The target was gamma-aminobutyric acid receptor-associated protein-like 2.

Target sequence: MYLYKRSPETANMKWMFKEDHSLEHRCIESAKIRNKYPDRVPVIVEKVSGSQIVDIDKRKYLVPSDITVAQFMWIIRKRIQLPSEKAIFLFVDKTVPQSSITMGQLYEKEKDEDGFLYVAYSGENTFGF

Starting minibinder sequence: PTVEEELDQLMEQFGGLLRRLLRRYGIGGEDLYEAAHFFLAMYMVLGYDSEDDDDEDELNMSEEMFEEYFELWVEFRQ

Predicted starting complex, target first:
Amino acid sequence: MYLYKRSPETANMKWMFKEDHSLEHRCIESAKIRNKYPDRVPVIVEKVSGSQIVDIDKRKYLVPSDITVAQFMWIIRKRIQLPSEKAIFLFVDKTVPQSSITMGQLYEKEKDEDGFLYVAYSGENTFGF
Amino acid sequence: PTVEEELDQLMEQFGGLLRRLLRRYGIGGEDLYEAAHFFLAMYMVLGYDSEDDDDEDELNMSEEMFEEYFELWVEFRQ
Repeated sequence: MYLYKRSPETANMKWMFKEDHSLEHRCIESAKIRNKYPDRVPVIVEKVSGSQIVDIDKRKYLVPSDITVAQFMWIIRKRIQLPSEKAIFLFVDKTVPQSSITMGQLYEKEKDEDGFLYVAYSGENTFGF
Repeated sequence: PTVEEELDQLMEQFGGLLRRLLRRYGIGGEDLYEAAHFFLAMYMVLGYDSEDDDDEDELNMSEEMFEEYFELWVEFRQ
């Protein structure tokens, strides 16, 4: 199997950003960001629970809407700086994102009800042959 | 501030350095705006702290930081 697939952990992921902030606060914050930065999209990036990959200390990002998912993944990989693991896998809860679409396209398609785009990352993959 | 306005600032401040780096690595000048756009995206994602709500409308990037982003762009395009 050569495609990402959503694991049970990613399907039931507990977002710490949602635990730390009420829905009302998250809606207000995302609206403030979109109003102040109309060509950026607000993105939450969190580690899949149980993954052995390093946990980054920053979870809220303002991402230019016109960069591709591939470019964003490259930037996040560099933020994490994995010395022993060179692979990182990016998951959106409902679909495996196409790397060629823009972050703005992904945001409009997959944003949460609170106005943030939630992205999980993991150091593990599932290849089957 | 828009991405285009910040891109204009980057080119005003670092356009000469960027052109010199492209020449040094044997990369054609036709990639100038692609490189500048990627540098700005990296700055926006990696160097910008949204938790510190400041009014920094200006690009605050040293030449050393700029050269680091150039090397990352070279890695990305390969």

Every structure and effect described here was predicted by computer, with nothing measured in a lab.

The first variant made one change, S50E, to the starting design, which served as the template. Binder S50 sat in a loop and only grazed K60, on a target strand. The change was predicted to be neutral and was not kept. The glutamate lay against K60 and formed a salt bridge, but an exposed charge pair may gain little more than it pays to shed water.

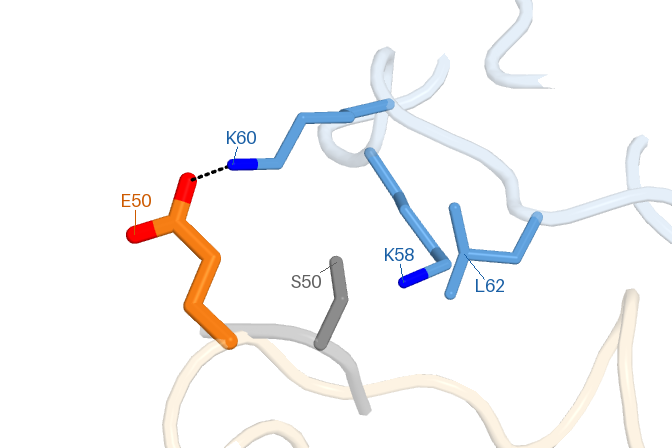
S50E is shown near target K58, K60 and L62, with the old side chain gray, the new one orange and target residues blue. In every panel, a dashed line is a polar contact in that particular model; the text counts only contacts that most of the models share.

H37I/Y48M/F76H replaced three ring-bearing residues. H37, in binder helix 2, hydrogen-bonded to target D66, loop residue Y48 brushed target K58 and L62, and F76, in helix 3, rested on target Q71 and W74. Computed binding went down. The variant could not be placed reliably on the target, so its contacts were unknown. Losing the hydrogen bond or the phenyl ring's packing could each have contributed.

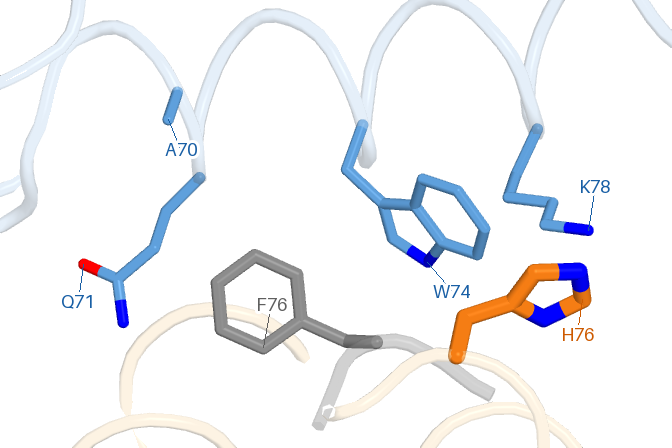
F76H is shown with target A70, Q71, W74 and K78, with the variant overlaid on the template's pose.

In A41G/S50A/F76R, the binder residues replaced were A41, which met target I67 from helix 2, S50 beside target K60, and F76 against target Q71 and W74. This variant was expected to be a weaker binder. No dependable bound structure emerged. Glycine may have loosened the helix, and arginine may have been a poor substitute for a nonpolar ring beside W74.

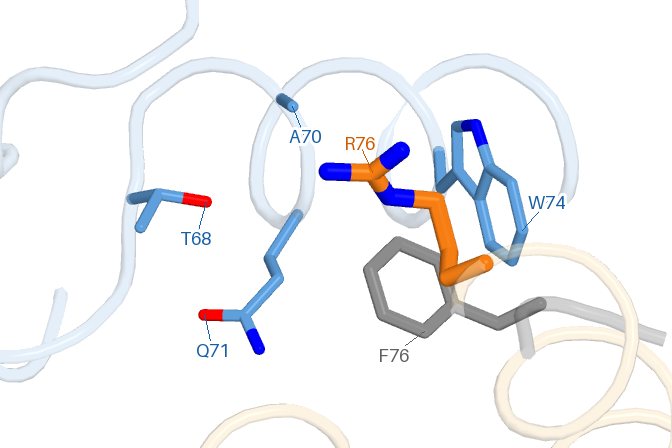
F76R is shown with target T68, A70, Q71 and W74.

Next came M44I/S50E/L72S. M44, in binder helix 2, lay against target strand residues R40 and P64, S50 grazed target K60, and L72, in helix 3, leaned on target K78. Computed binding went up, and the variant became the template. The more rigid I44 kept both of methionine's partners, while S72 made a backbone hydrogen bond with target W74. E50 paired with K60, although it also approached the like-charged target E29. Since S50E alone had been neutral, the gain probably involved one or both of the other changes.

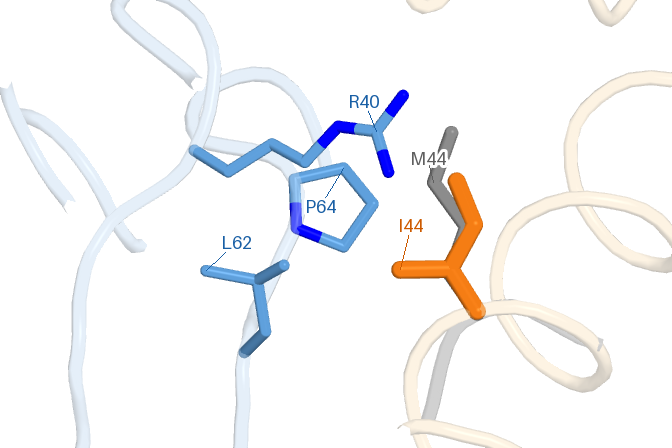
M44I is shown with target R40, L62 and P64.

E6D/A41Q/I44V shortened E6, a helix 1 residue salt-bridged to target R40, enlarged A41 against target I67, and trimmed I44 against target R40 and P64. The combination was predicted to be strongly deleterious, and it gave no trustworthy binding arrangement. Glutamine may have been too large for the space alanine filled, though the shorter side chains might also have fallen short of their partners.

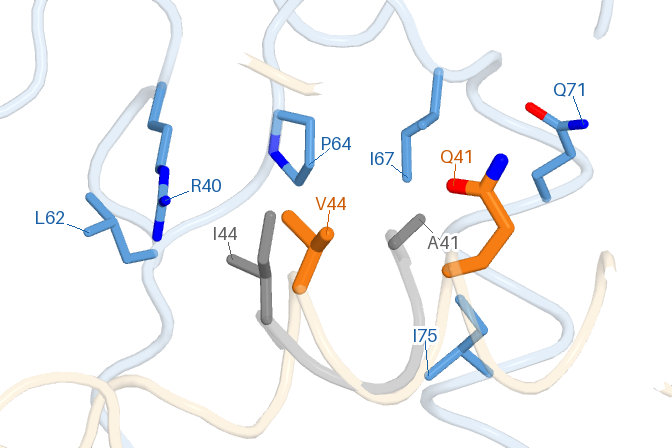
A41Q and I44V are shown with target R40, L62, P64, I67, Q71 and I75.

E6W, on its own, put a large aromatic ring in place of the glutamate that paired with target R40. The variant was expected to be a stronger binder and was adopted as the template. W6 made only glancing contact with R40, so the salt bridge appeared dispensable. The contacts did not explain the gain itself.

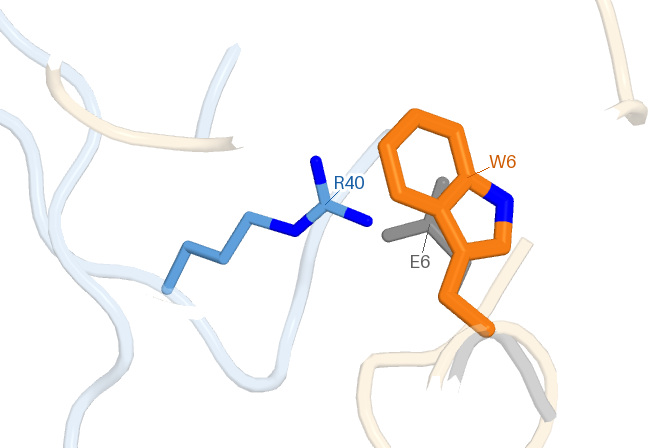
E6W is shown with target R40.

P1E/V3Y/L46E altered the binder's N-terminal end and helix 2. P1 had a backbone hydrogen bond with target R40, V3 had one with target D39 and also rested on it, and L46 lay against target I75 and R79. Computed binding went down sharply. Y3 kept the D39 contacts and reached target P64, but E1 only skimmed R40, and E46 left I75 and made scant contact with target K58 and R79. Binder H37 also lost target D66 and I67. Putting a charge beside the nonpolar I75 was a plausible cause, though it was not tested alone.

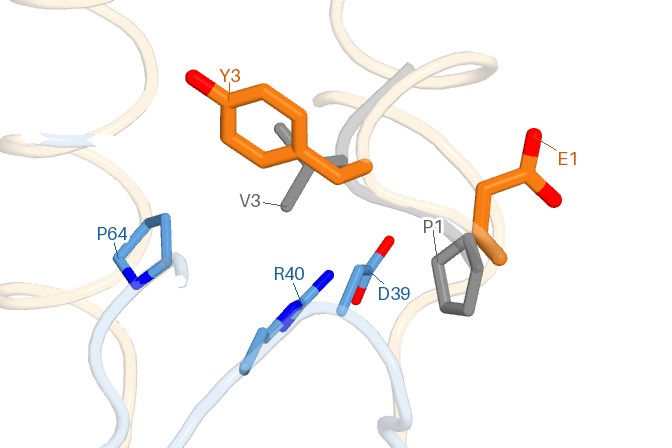
V3Y and P1E are shown with target D39, R40 and P64.

T2Y/V3S/D53Q changed T2, which lightly touched target D39 and R40, along with V3 on D39 and the loop residue D53, which formed a salt bridge with target K36. The result was expected to be a much weaker binder, and its position on the target was uncertain. Removing valine's packing or the charge pair could have mattered, as could the added bulk at position 2.

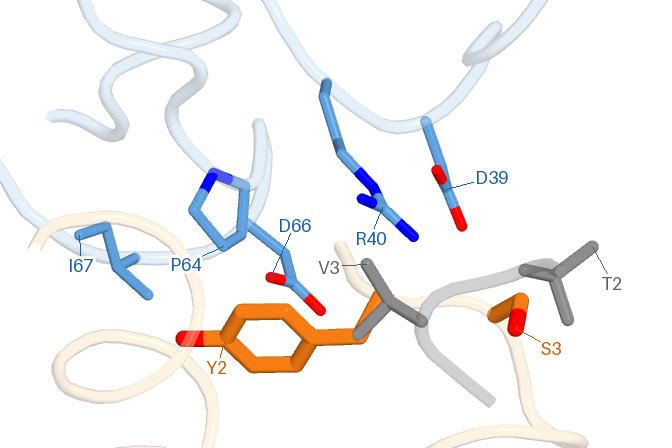
T2Y and V3S are shown with target D39, R40, P64, D66 and I67, with the variant overlaid on the template's pose.

F39V shrank a residue in binder helix 2 that had no consistent contact with the target. Computed binding went up by a wide margin, and the change was carried into the template. V39 made no steady contact either, but other binder residues gained some: M42 reached target K78, S72 added a hydrogen bond to target W74, and F76 met target A70. The smaller side chain may have let helices 2 and 3 settle differently against the target helix.

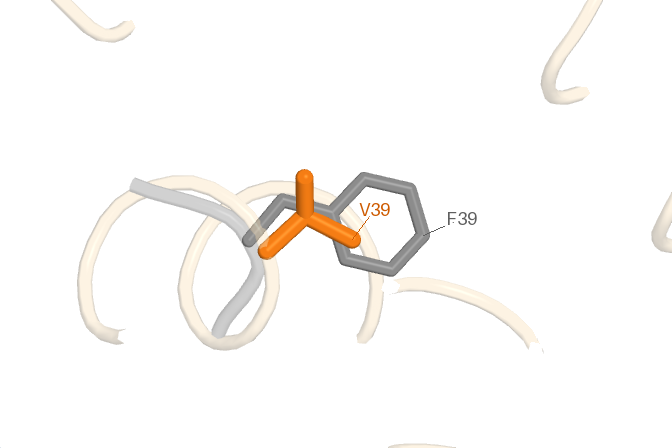
F39V is shown, with no target residue close enough to draw.

In the new template, L46 touched target I75 and R79, E50 paired with target K60, and F76 covered target A70, Q71 and W74. Changing all three, as L46F/E50L/F76I, was predicted to be highly deleterious. F46 added target K78, and L50 lay against target K60 and L62 without a salt bridge. I76 lost A70, binder Y48 came away from target K60 and Y61, and binder S72 lost a hydrogen bond to W74. The new nonpolar contacts apparently could not make up for those given up.

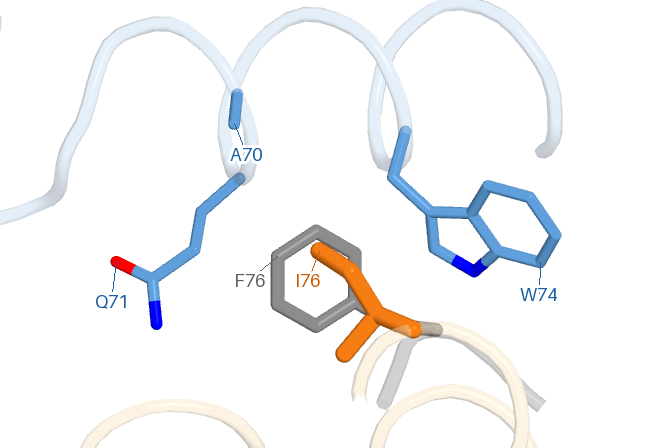
F76I is shown with target A70, Q71 and W74.

G29E added a charge at a binder loop position with no lasting target contact. Computed binding stayed about level, and the template was unchanged. The glutamate found no steady partner on the target and probably faced solvent.

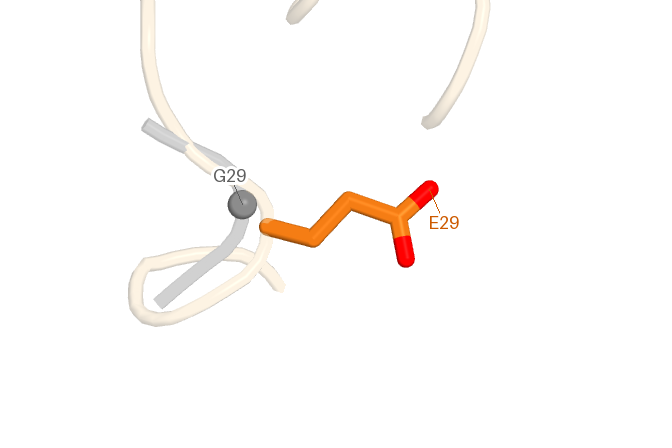
G29E is shown, with no target residue within drawing range.

F38W/E50M/F76L involved F38, which lay on target Q71 and W74 from helix 2, together with E50 at target K60 and F76 at target A70, Q71 and W74. Computed binding dropped steeply. W38 added target I75, and M50 touched target K60, Y61 and L62 but could form no salt bridge. L76 kept only W74, while binder H37 and M42 both lost packing. The larger ring at 38 may have displaced helix 2, though the loss of the charge at 50 or the ring at 76 could also have been responsible.

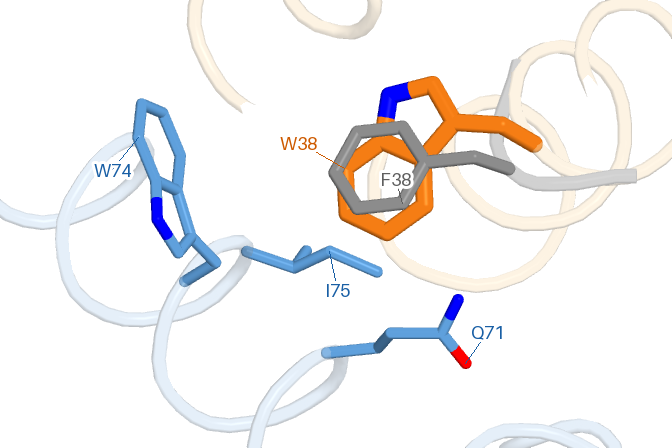
F38W is shown with target Q71, W74 and I75.

E50D/E63S/S72D rearranged the binder's acidic groups. E50 had paired with target K60 and, in helix 3, E63 had no regular target partner while S72 hydrogen-bonded to target W74. The set was predicted to be neutral and was not retained. D50 preserved the salt bridge. Binder D72 and E68 paired with target K78 as binder E75 let go of it, and binder D55 paired with target K36. These surface charge pairs seemed largely interchangeable.

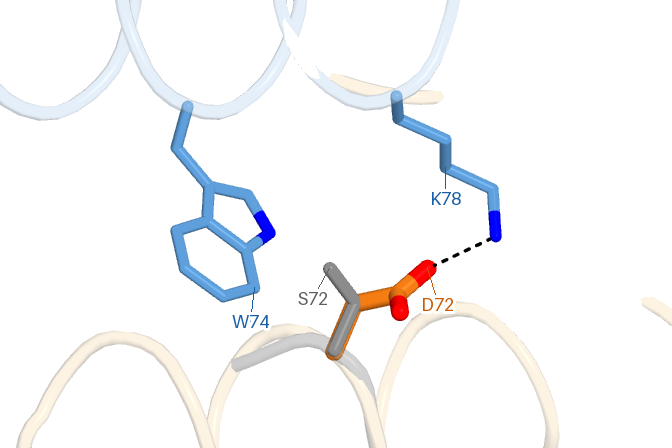
S72D is shown with target W74 and K78.

P1Y replaced the binder's first residue, which made a backbone hydrogen bond with target R40. This variant was expected to be a weaker binder. Y1 kept that bond and binder V3 gained contact with target P64, so the contacts left the decline unexplained.

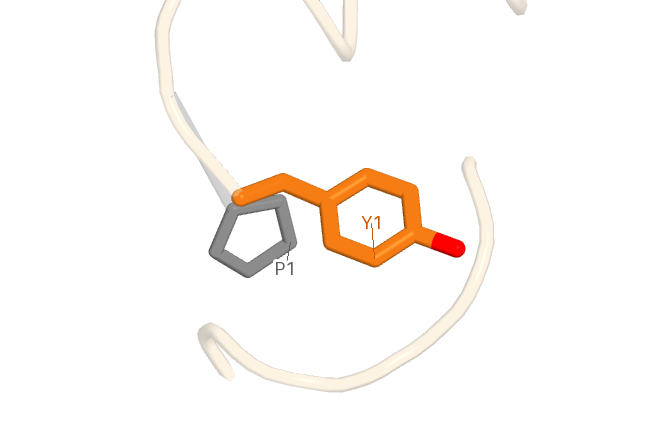
P1Y is shown, with no target residue near enough to draw.

F76Y added a hydroxyl to the helix 3 ring that sat on target A70, Q71 and W74. Computed binding was essentially unchanged, and the template kept phenylalanine. Y76 held the same partners, suggesting that the ring did the work and the hydroxyl was merely tolerated.

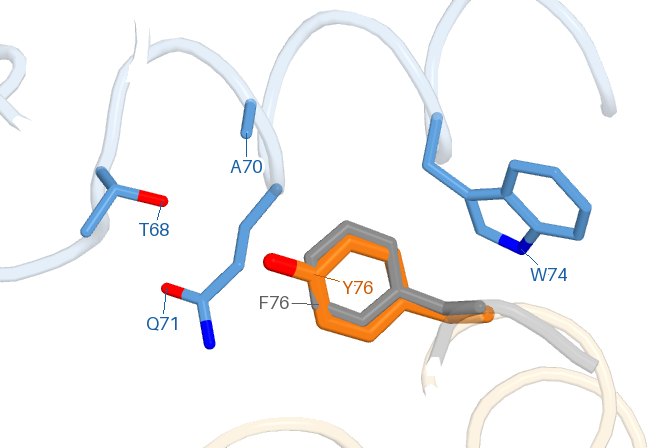
F76Y is shown with target T68, A70, Q71 and W74.

V3I lengthened the helix 1 residue that rested on target D39 and shared a backbone hydrogen bond with it. The change was predicted to be neutral and was left out. I3 kept both interactions and extended to target R40 and P64, perhaps adding little because binder I44 already covered them.

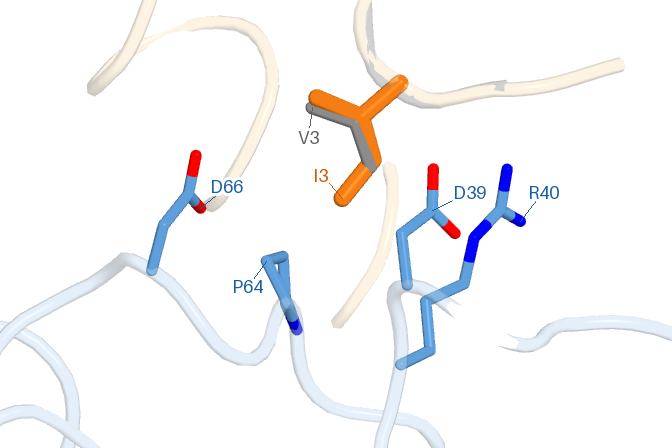
V3I is shown with target D39, R40, P64 and D66.

The best design overall carried E6W/F39V/M44I/S50E/L72S and was expected to be a much stronger binder than the starting design.

Final sequence: PTVEEWLDQLMEQFGGLLRRLLRRYGIGGEDLYEAAHFVLAMYIVLGYDEEDDDDEDELNMSEEMFEEYFESWVEFRQ

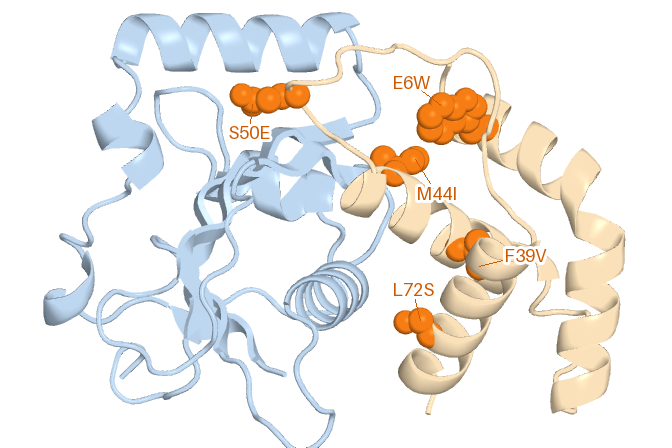
The final complex is shown with the target pale blue, the binder pale orange and the side chains that differ from the start as orange spheres.

The predictions favored a binder that presented a largely nonpolar face to the target helix bearing Q71, W74 and I75 and to the neighboring strands and loop. Binder F38, A41, M42, I44, V45 and L46 supplied that face from helix 2. Position 76 completed it with an aromatic ring on target A70, Q71 and W74, where phenylalanine and tyrosine served about equally.

Around this patch, the favored design placed polar partners: H37 at target D66, S72 at target W74, and backbone hydrogen bonds linking P1, V3 and Y48 to target R40, D39 and K58. Acidic residues at binder positions 50, 53 and 75 met target K60, K36 and K78, although extra salt bridges did not by themselves raise computed binding. The predictions also preferred tryptophan to glutamate at binder position 6 and, strongly, valine to phenylalanine at 39, even though neither new residue had much contact with the target.

They disfavored tyrosine in place of binder P1. They also disfavored variants with glycine or glutamine at 41, glutamate or phenylalanine at 46, a nonpolar residue at 50, or histidine, arginine or an aliphatic residue at 76, as well as the one that removed both V3 and D53. Those changes were made only in combination, so each was a reason for caution rather than an established cause.